Design review of a minibinder against a putative nucleic acid-binding protein

A site that mixes hydrophobic and charged side chains poses a chemical problem: a binder has to cover the greasy surface without stripping water from charges that it cannot pair. Here the site belongs to a putative nucleic acid-binding protein from the Rhizobium/Agrobacterium group, and the binder has 77 residues.

The target sequence, which may be one domain of the protein: MLDESVIRSMDTHNNVLKWKRSIDDSELAICVFTLFEKRKGAEAQLKKDPKKAQAKLDAIAEFEISFGPDRVLSLDAAATKEWASFVGAREKHVMDAGIAAVAKIHGLIILTRNLNDFVDFRVLCLDPFRDPPLLVEYDDKPTKSK

The starting binder: LPRALERYLDRLGEEIKPYMDEVLNGRPRIERLTYRFIRSYEVDGVTVFVYRFYLDFSNGDRWIVRVPFSDEDVLSN

Structure prediction before any mutation:
């Protein structure tokens, strides 16, 4: 599941491009929260620069279409339960917790430059800006082979 | 090829240690790193290997790092 930090660099960063060539595009998914953040940024520019803002909104729409309906992931009741558990009493990082909850429910890996934002939620994470890219997870059931 | 693969895996282990230290803000200390073969598969005539690296920490925590790489990666190093 793609985070905004990866989306911004998918066509420009050498390591991200190398990683992207190693996977099938059909394995990629995006969360509706990530689309919300992208659209919110473009909507904020409509009054200042309407041509540029509309071009961004059009590009976001084409980007969403490229995933198809099954790879644009929504918040469901199961994900809402995980989201509440991840957030607890926190007032910060609520959206990152929501992204992590959606990823966990679907058994997906979060693709992000900012692993520190997601490691506390103990979800599968990969930073494609590194070469080689590293898939990181917490072992909830460690072995006694210490 | 097996000796080149072993050397490549050892080099990956030495790169993974400081990376995970940075991700975890240098807490806790890594006590042991081991690795295990999971699977391989072919894509367009290229063999892809999948290994799990197990990082055992001083507080009893374990983190898993999975690293896919190809036979081309092994041979280019």
């Amino acid at each position: 599941m793609l985070d905004e930090s990866v989306i911004r660099s998918m066509d420009t960063h050498n390591n991200v491009l190398k990683w992207k060539r190693s996977i099938d595009d059909s394995e990629l998914a995006i969360c509706v929260f990530t689309l919300f953040e992208k659209r919110k940024g473009a909507e904020a520019q409509l009054k200042k620069d309407p041509k540029k803002a509309q071009a961004k909104l059009d590009a976001i729409a084409e980007f969403e279409i490229s995933f198809g309906p099954d790879r644009v992931l929504s918040l469901d009741a199961a994900a809402t339960k995980e989201w509440a558990s991840f957030v607890g009493a926190r007032e910060k990082h609520v959206m990152d917790a929501g992204i992590a909850a959606v990823a966990k429910i679907h058994g997906l890996i979060i693709l992000t430059r900012n692993l520190n934002d997601f490691v506390d939620f103990r979800v599968l994470c990969l930073d494609p800006f590194r070469d080689p890219p590293l898939l990181v997870e917490y072992d909830d059931k460690p072995t006694k082979s210490k | 090829l097996p000796r080149a693969l072993e050397r490549y895996l050892d080099r990956l282990g030495e790169e993974i240690k400081p990376y995970m230290d940075e991700v975890l803000n240098g807490r806790p200390r890594i006590e042991r790193l081991t690795y295990r073969f999971i699977r391989s598969y072919e894509v367009d005539g290229v063999t892809v290997f999948v290994y799990r690296f197990y990082l055992d920490f001083s507080n009893g925590d374990r983190w898993i790092v999975r690293v896919p790489f190809s036979d081309e990666d092994v041979l280019s190093n």

All structures and outcomes described here are model predictions, with no experiment behind them. Each variant is made from the best design so far and compared with it, and mutations always refer to the binder.

The first variant, D61->M, replaces an acid in the binder's third strand with a flexible hydrophobic side chain. The starting design cannot be placed reliably on the target, so none of its residues has assignable contacts. The predicted effect is negative. The variant's placement is also uncertain, leaving no structural explanation.

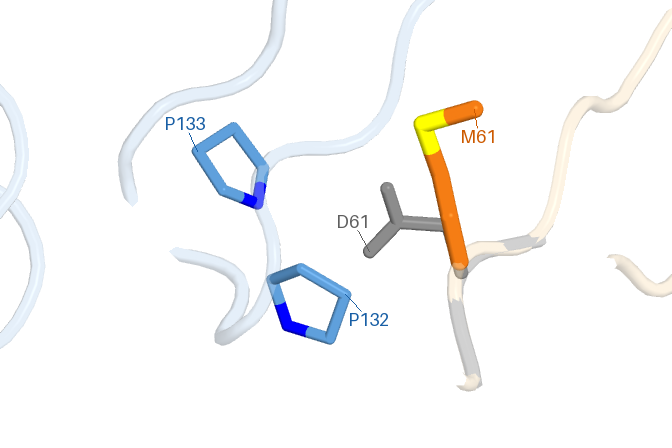
D61->M near target P132 and P133, with the old binder laid onto the new pose, the old side chain gray, the new one orange and target residues blue. Throughout, dashed lines are the polar contacts of just the one model drawn; the description keeps to bonds found in a majority of the models.

R62->I exchanges the neighboring positive charge for a branched hydrocarbon. The calculation disfavors it. Isoleucine generally suits strands, but no dependable binding mode emerges.

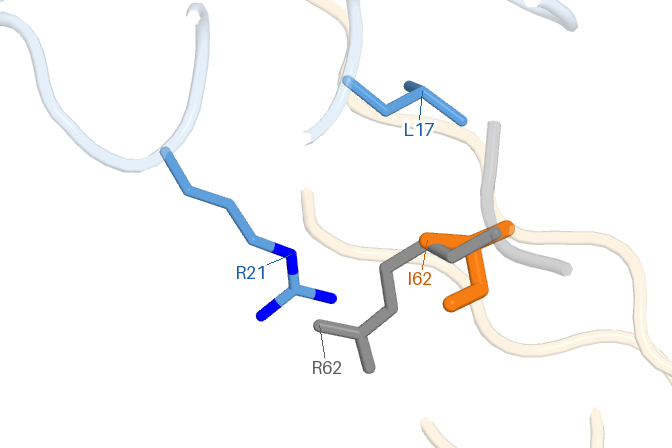
R62->I with target L17 and R21, the old binder laid onto the new pose.

In the first strand, R32->K keeps the charge while replacing a guanidinium group with an amine. The prediction is essentially unchanged, and the complex remains undefined.

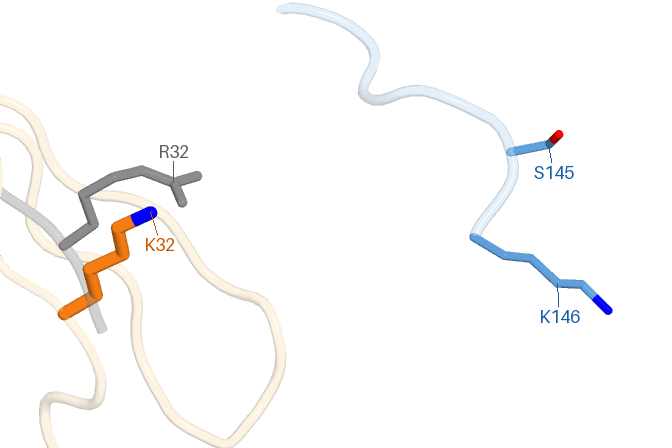
R32->K with target S145 and K146.

R32->V removes that charge and shortens the side chain. The predicted effect is again neutral, so arginine stays. With no settled interface, this says little about what the position needs in a complex.

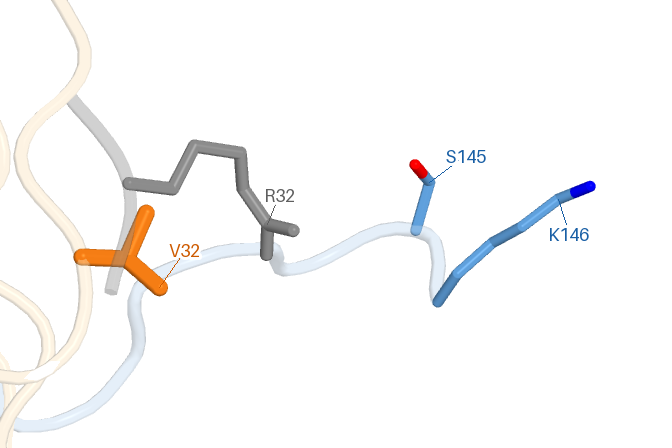
R32->V with target S145 and K146.

R66->P puts a proline in the third strand. It is expected to hurt. There are still no reliable contacts, but proline lacks a backbone NH and plausibly disrupts strand hydrogen bonding.

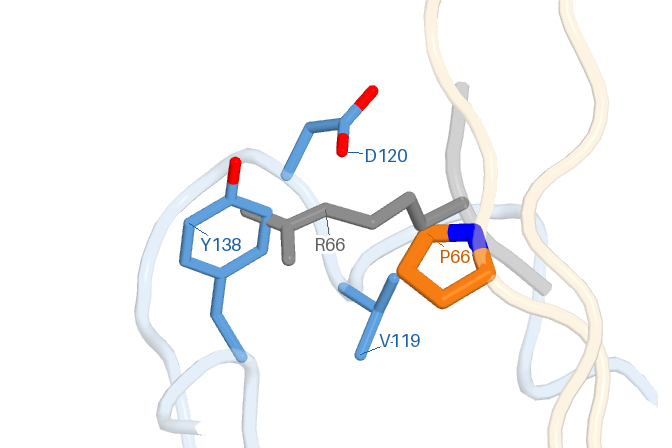
R66->P with target V119, D120 and Y138, the old binder superimposed on the new pose.

D61->Y tries an aromatic ring in place of the third-strand aspartate. This is expected to reduce affinity, and the placement stays unresolved. Both larger, uncharged replacements fare worse than aspartate, which may reflect size or charge.

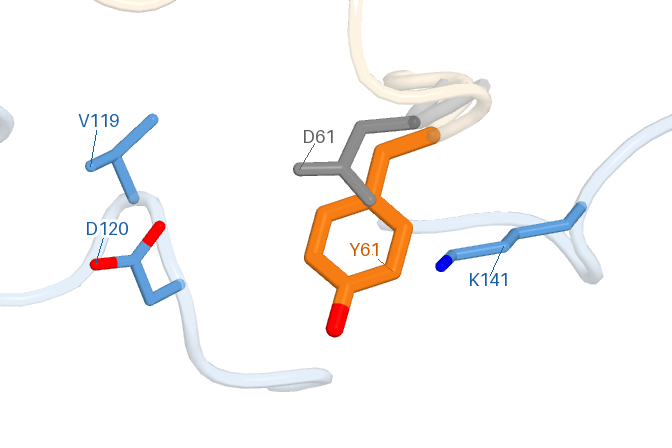
D61->Y with target V119, D120 and K141, the old binder superimposed on the new pose.

R62->N substitutes a short, neutral amide for arginine. The predicted effect is negative, again without a trustworthy complex. Taken with isoleucine, it suggests that arginine's length or charge is useful here.

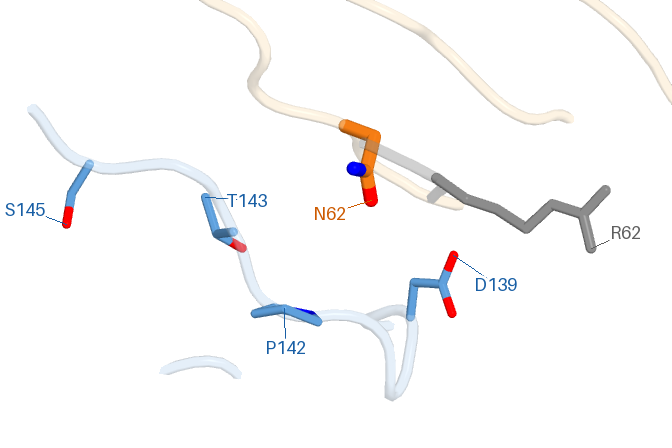
R62->N with target D139, P142, T143 and S145.

Y19->D trades an aromatic residue in the first helix for a small acid. It is disfavored by the calculation, and the starting design remains the best so far. Lost packing surface is a possible cause, although neither design offers contacts to confirm it.

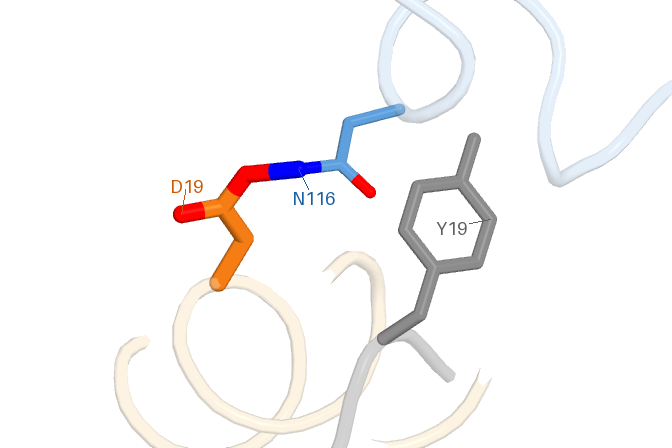
Y19->D with target N116, the old binder laid onto the new pose.

R66->T replaces a long, charged side chain in the third strand with a small, branched, polar one. The modelled interface improves greatly, and the mutation is carried forward. The binder now has a defined position, in which T66 forms a backbone-to-backbone hydrogen bond with target L135 and packs against it. Threonine probably supports strand pairing while fitting where arginine does not, and it keeps the NH that proline lacks.

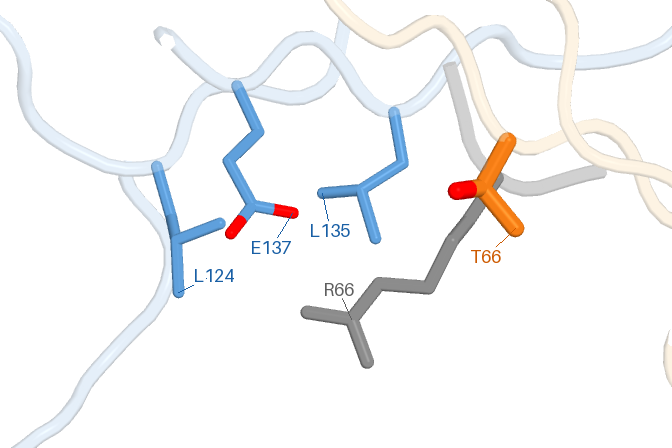
R66->T with target L124, L135 and E137.

R62->D reverses a charge in this new background, where R62 lies against target D139 and their backbones share a hydrogen bond. The mutation is expected to reduce affinity sharply. The binder loses its defined position, plausibly because two acids now repel each other. A preference for positive charge beside D139 would also fit the isoleucine and asparagine results.

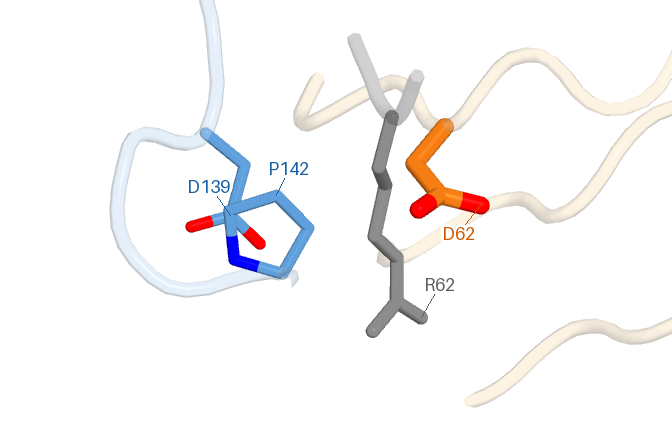
R62->D with target D139 and P142, the variant laid onto the earlier design's pose.

E6->R/D73->A changes two helical acids together. E6, in the first helix, has no persistent target contact, while D73, in the second, sits near the like charge of target D131. The pair is expected to enhance affinity, and both mutations are kept. Neither new residue makes a lasting contact with the target. Relief of repulsion from D131 is a reasonable inference, but the shift in overall charge could also matter, and neither mutation can be credited alone.

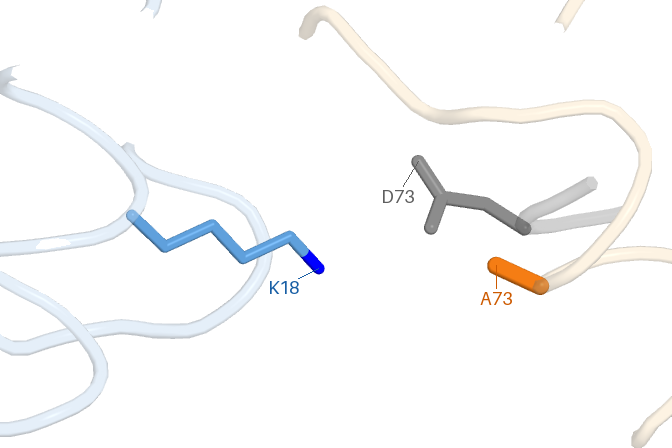
D73->A with target K18.

L12->Y enlarges a first-helix leucine that rests against target P132. The predicted effect is strongly negative. No reliable complex remains, suggesting that the space holding leucine cannot accommodate a rigid ring with a polar tip.

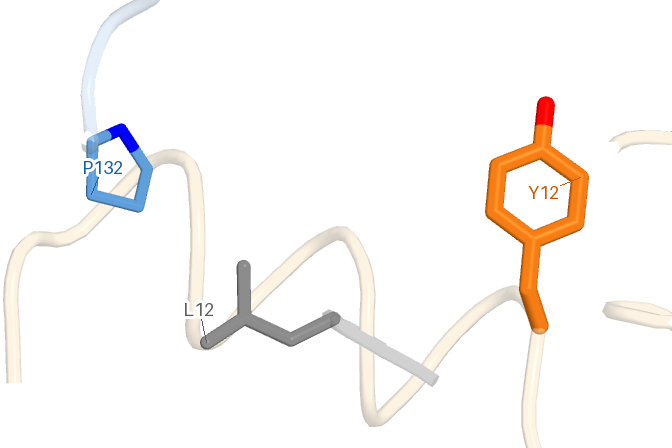
L12->Y with target P132, the variant laid onto the earlier design's pose.

T66->I keeps the branching but replaces the hydroxyl with an ethyl group, at the residue that pairs with and touches target L135. The modelled interface deteriorates markedly. I66 retains both the backbone hydrogen bond and the packing, while binder P68 loses contact with target P133. These contacts do not readily explain so large an effect. Strand preference alone seems insufficient, and threonine's smaller size or polarity may matter.

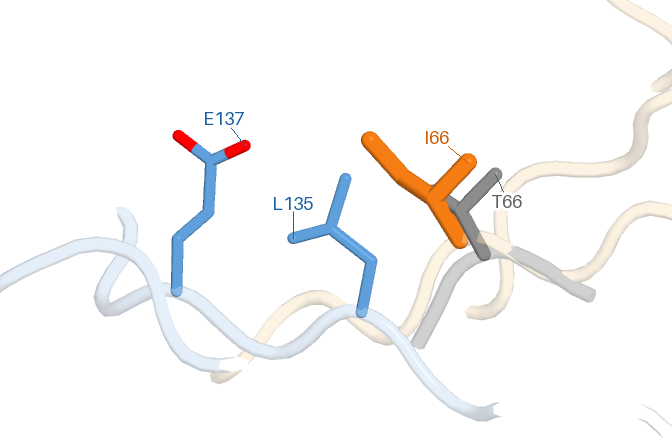
T66->I with target L135 and E137.

M20->Y introduces a ring where a first-helix methionine meets target V136. The calculation strongly disfavors it, and the binder's placement becomes uncertain. Methionine can probably bend to fit against the valine in a way that tyrosine cannot.

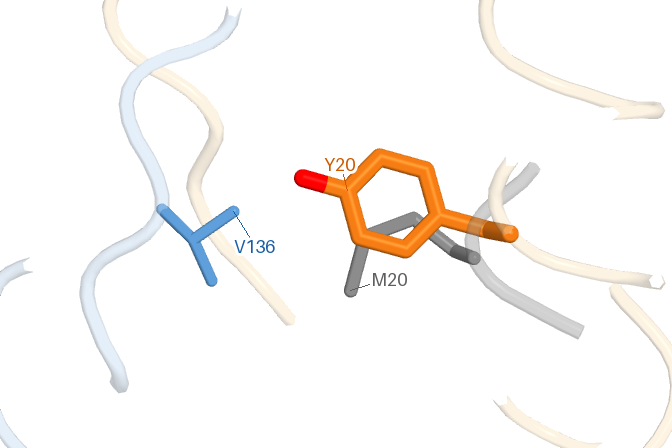
M20->Y with target V136.

P68->A removes a third-strand proline that sits against target P133. It is expected to help and joins the best design so far. A68 only grazes target P132, while target L134 gains a contact with binder I16 and loses one with binder V67. Releasing proline's backbone constraint may let the strand and helix settle better, since alanine itself adds little contact.

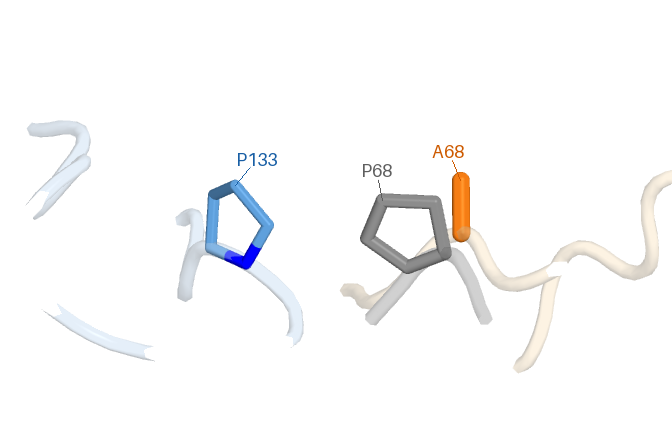
P68->A with target P133.

R32->Y places an aromatic ring in the first strand, where arginine now just brushes target S145. It is expected to hurt badly. The complex is no longer well defined, which the loss of so marginal a contact does not explain. Lysine and valine are neutral substitutions only in the starting background, so they offer no direct comparison.

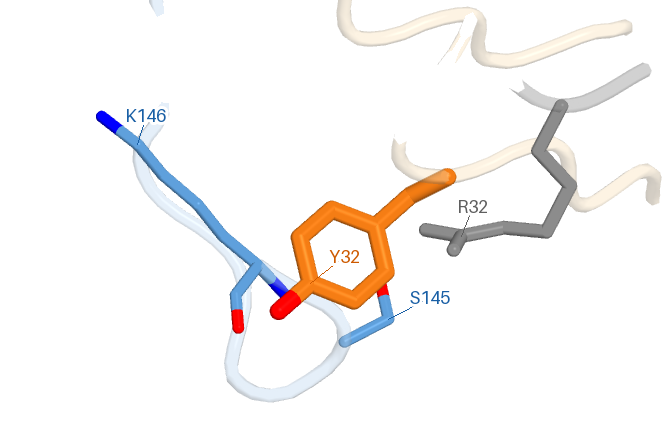
R32->Y with target S145 and K146, the variant superimposed on the earlier design's pose.

I64->H puts a polar ring in the third strand, where isoleucine touches target E137 and D139 and hydrogen-bonds to E137 backbone to backbone. Predicted affinity is about the same, and isoleucine stays. H64 keeps the backbone bond and the D139 packing and adds a hydrogen bond to D139. However, it no longer packs against E137, and binder V65 loses contact with target V136. The gain and losses may cancel.

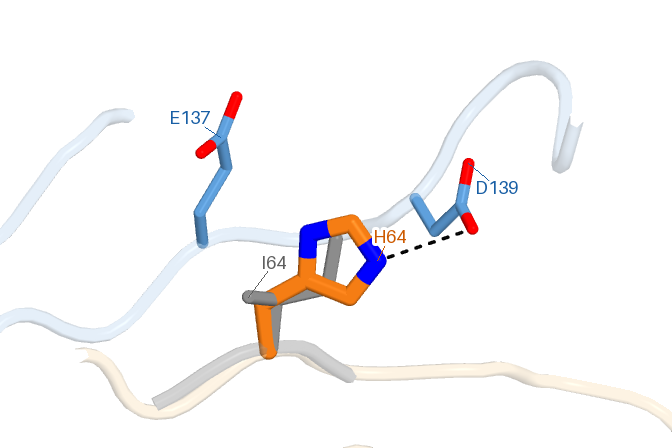
I64->H with target E137 and D139.

The best design overall carries E6->R/R66->T/P68->A/D73->A. The calculation strongly favors it over the start and models its interface with confidence.

Its sequence: LPRALRRYLDRLGEEIKPYMDEVLNGRPRIERLTYRFIRSYEVDGVTVFVYRFYLDFSNGDRWIVTVAFSDEAVLSN

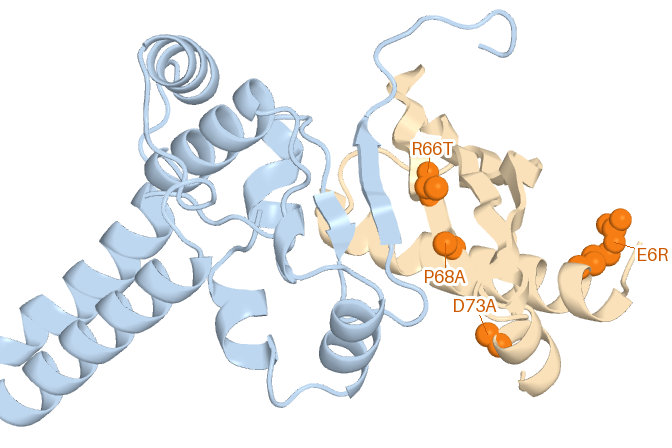
The final complex, with the target pale blue, the binder pale orange and side chains that differ from the start shown as orange spheres.

The predictions favor a binder that pairs a strand with the target's backbone, through R62 to target D139, I64 to E137 and T66 to L135. Along that strand, binder D61 hydrogen-bonds to target Y138, W63 covers target V119 and V136 through Y138, V65 meets target L134 and V136, and V67 meets target P132. The first helix supplies a largely hydrophobic face, with L12 on target P132, I16 on L134, M20 on V136, V23 on L115 and V119, and L24 on V119. Its Y19 lies against target L115, D127, R130 and L134 and hydrogen-bonds to D127. Several of these residues, including W63, are never varied, so their roles rest on modelled contacts alone.

Among the side chains compared, the predictions favor small, polar threonine at binder position 66, arginine at 62, aspartate at 61, tyrosine at 19, nonaromatic hydrophobic residues at 12 and 20, and alanine over proline at 68. Position 64 accepts isoleucine or histidine, and R6 and A73 are favored as a pair. The calculations argue against tyrosine at 12, 20 or 32, against arginine, proline or isoleucine at 66, and against an acid at 62, beside target D139.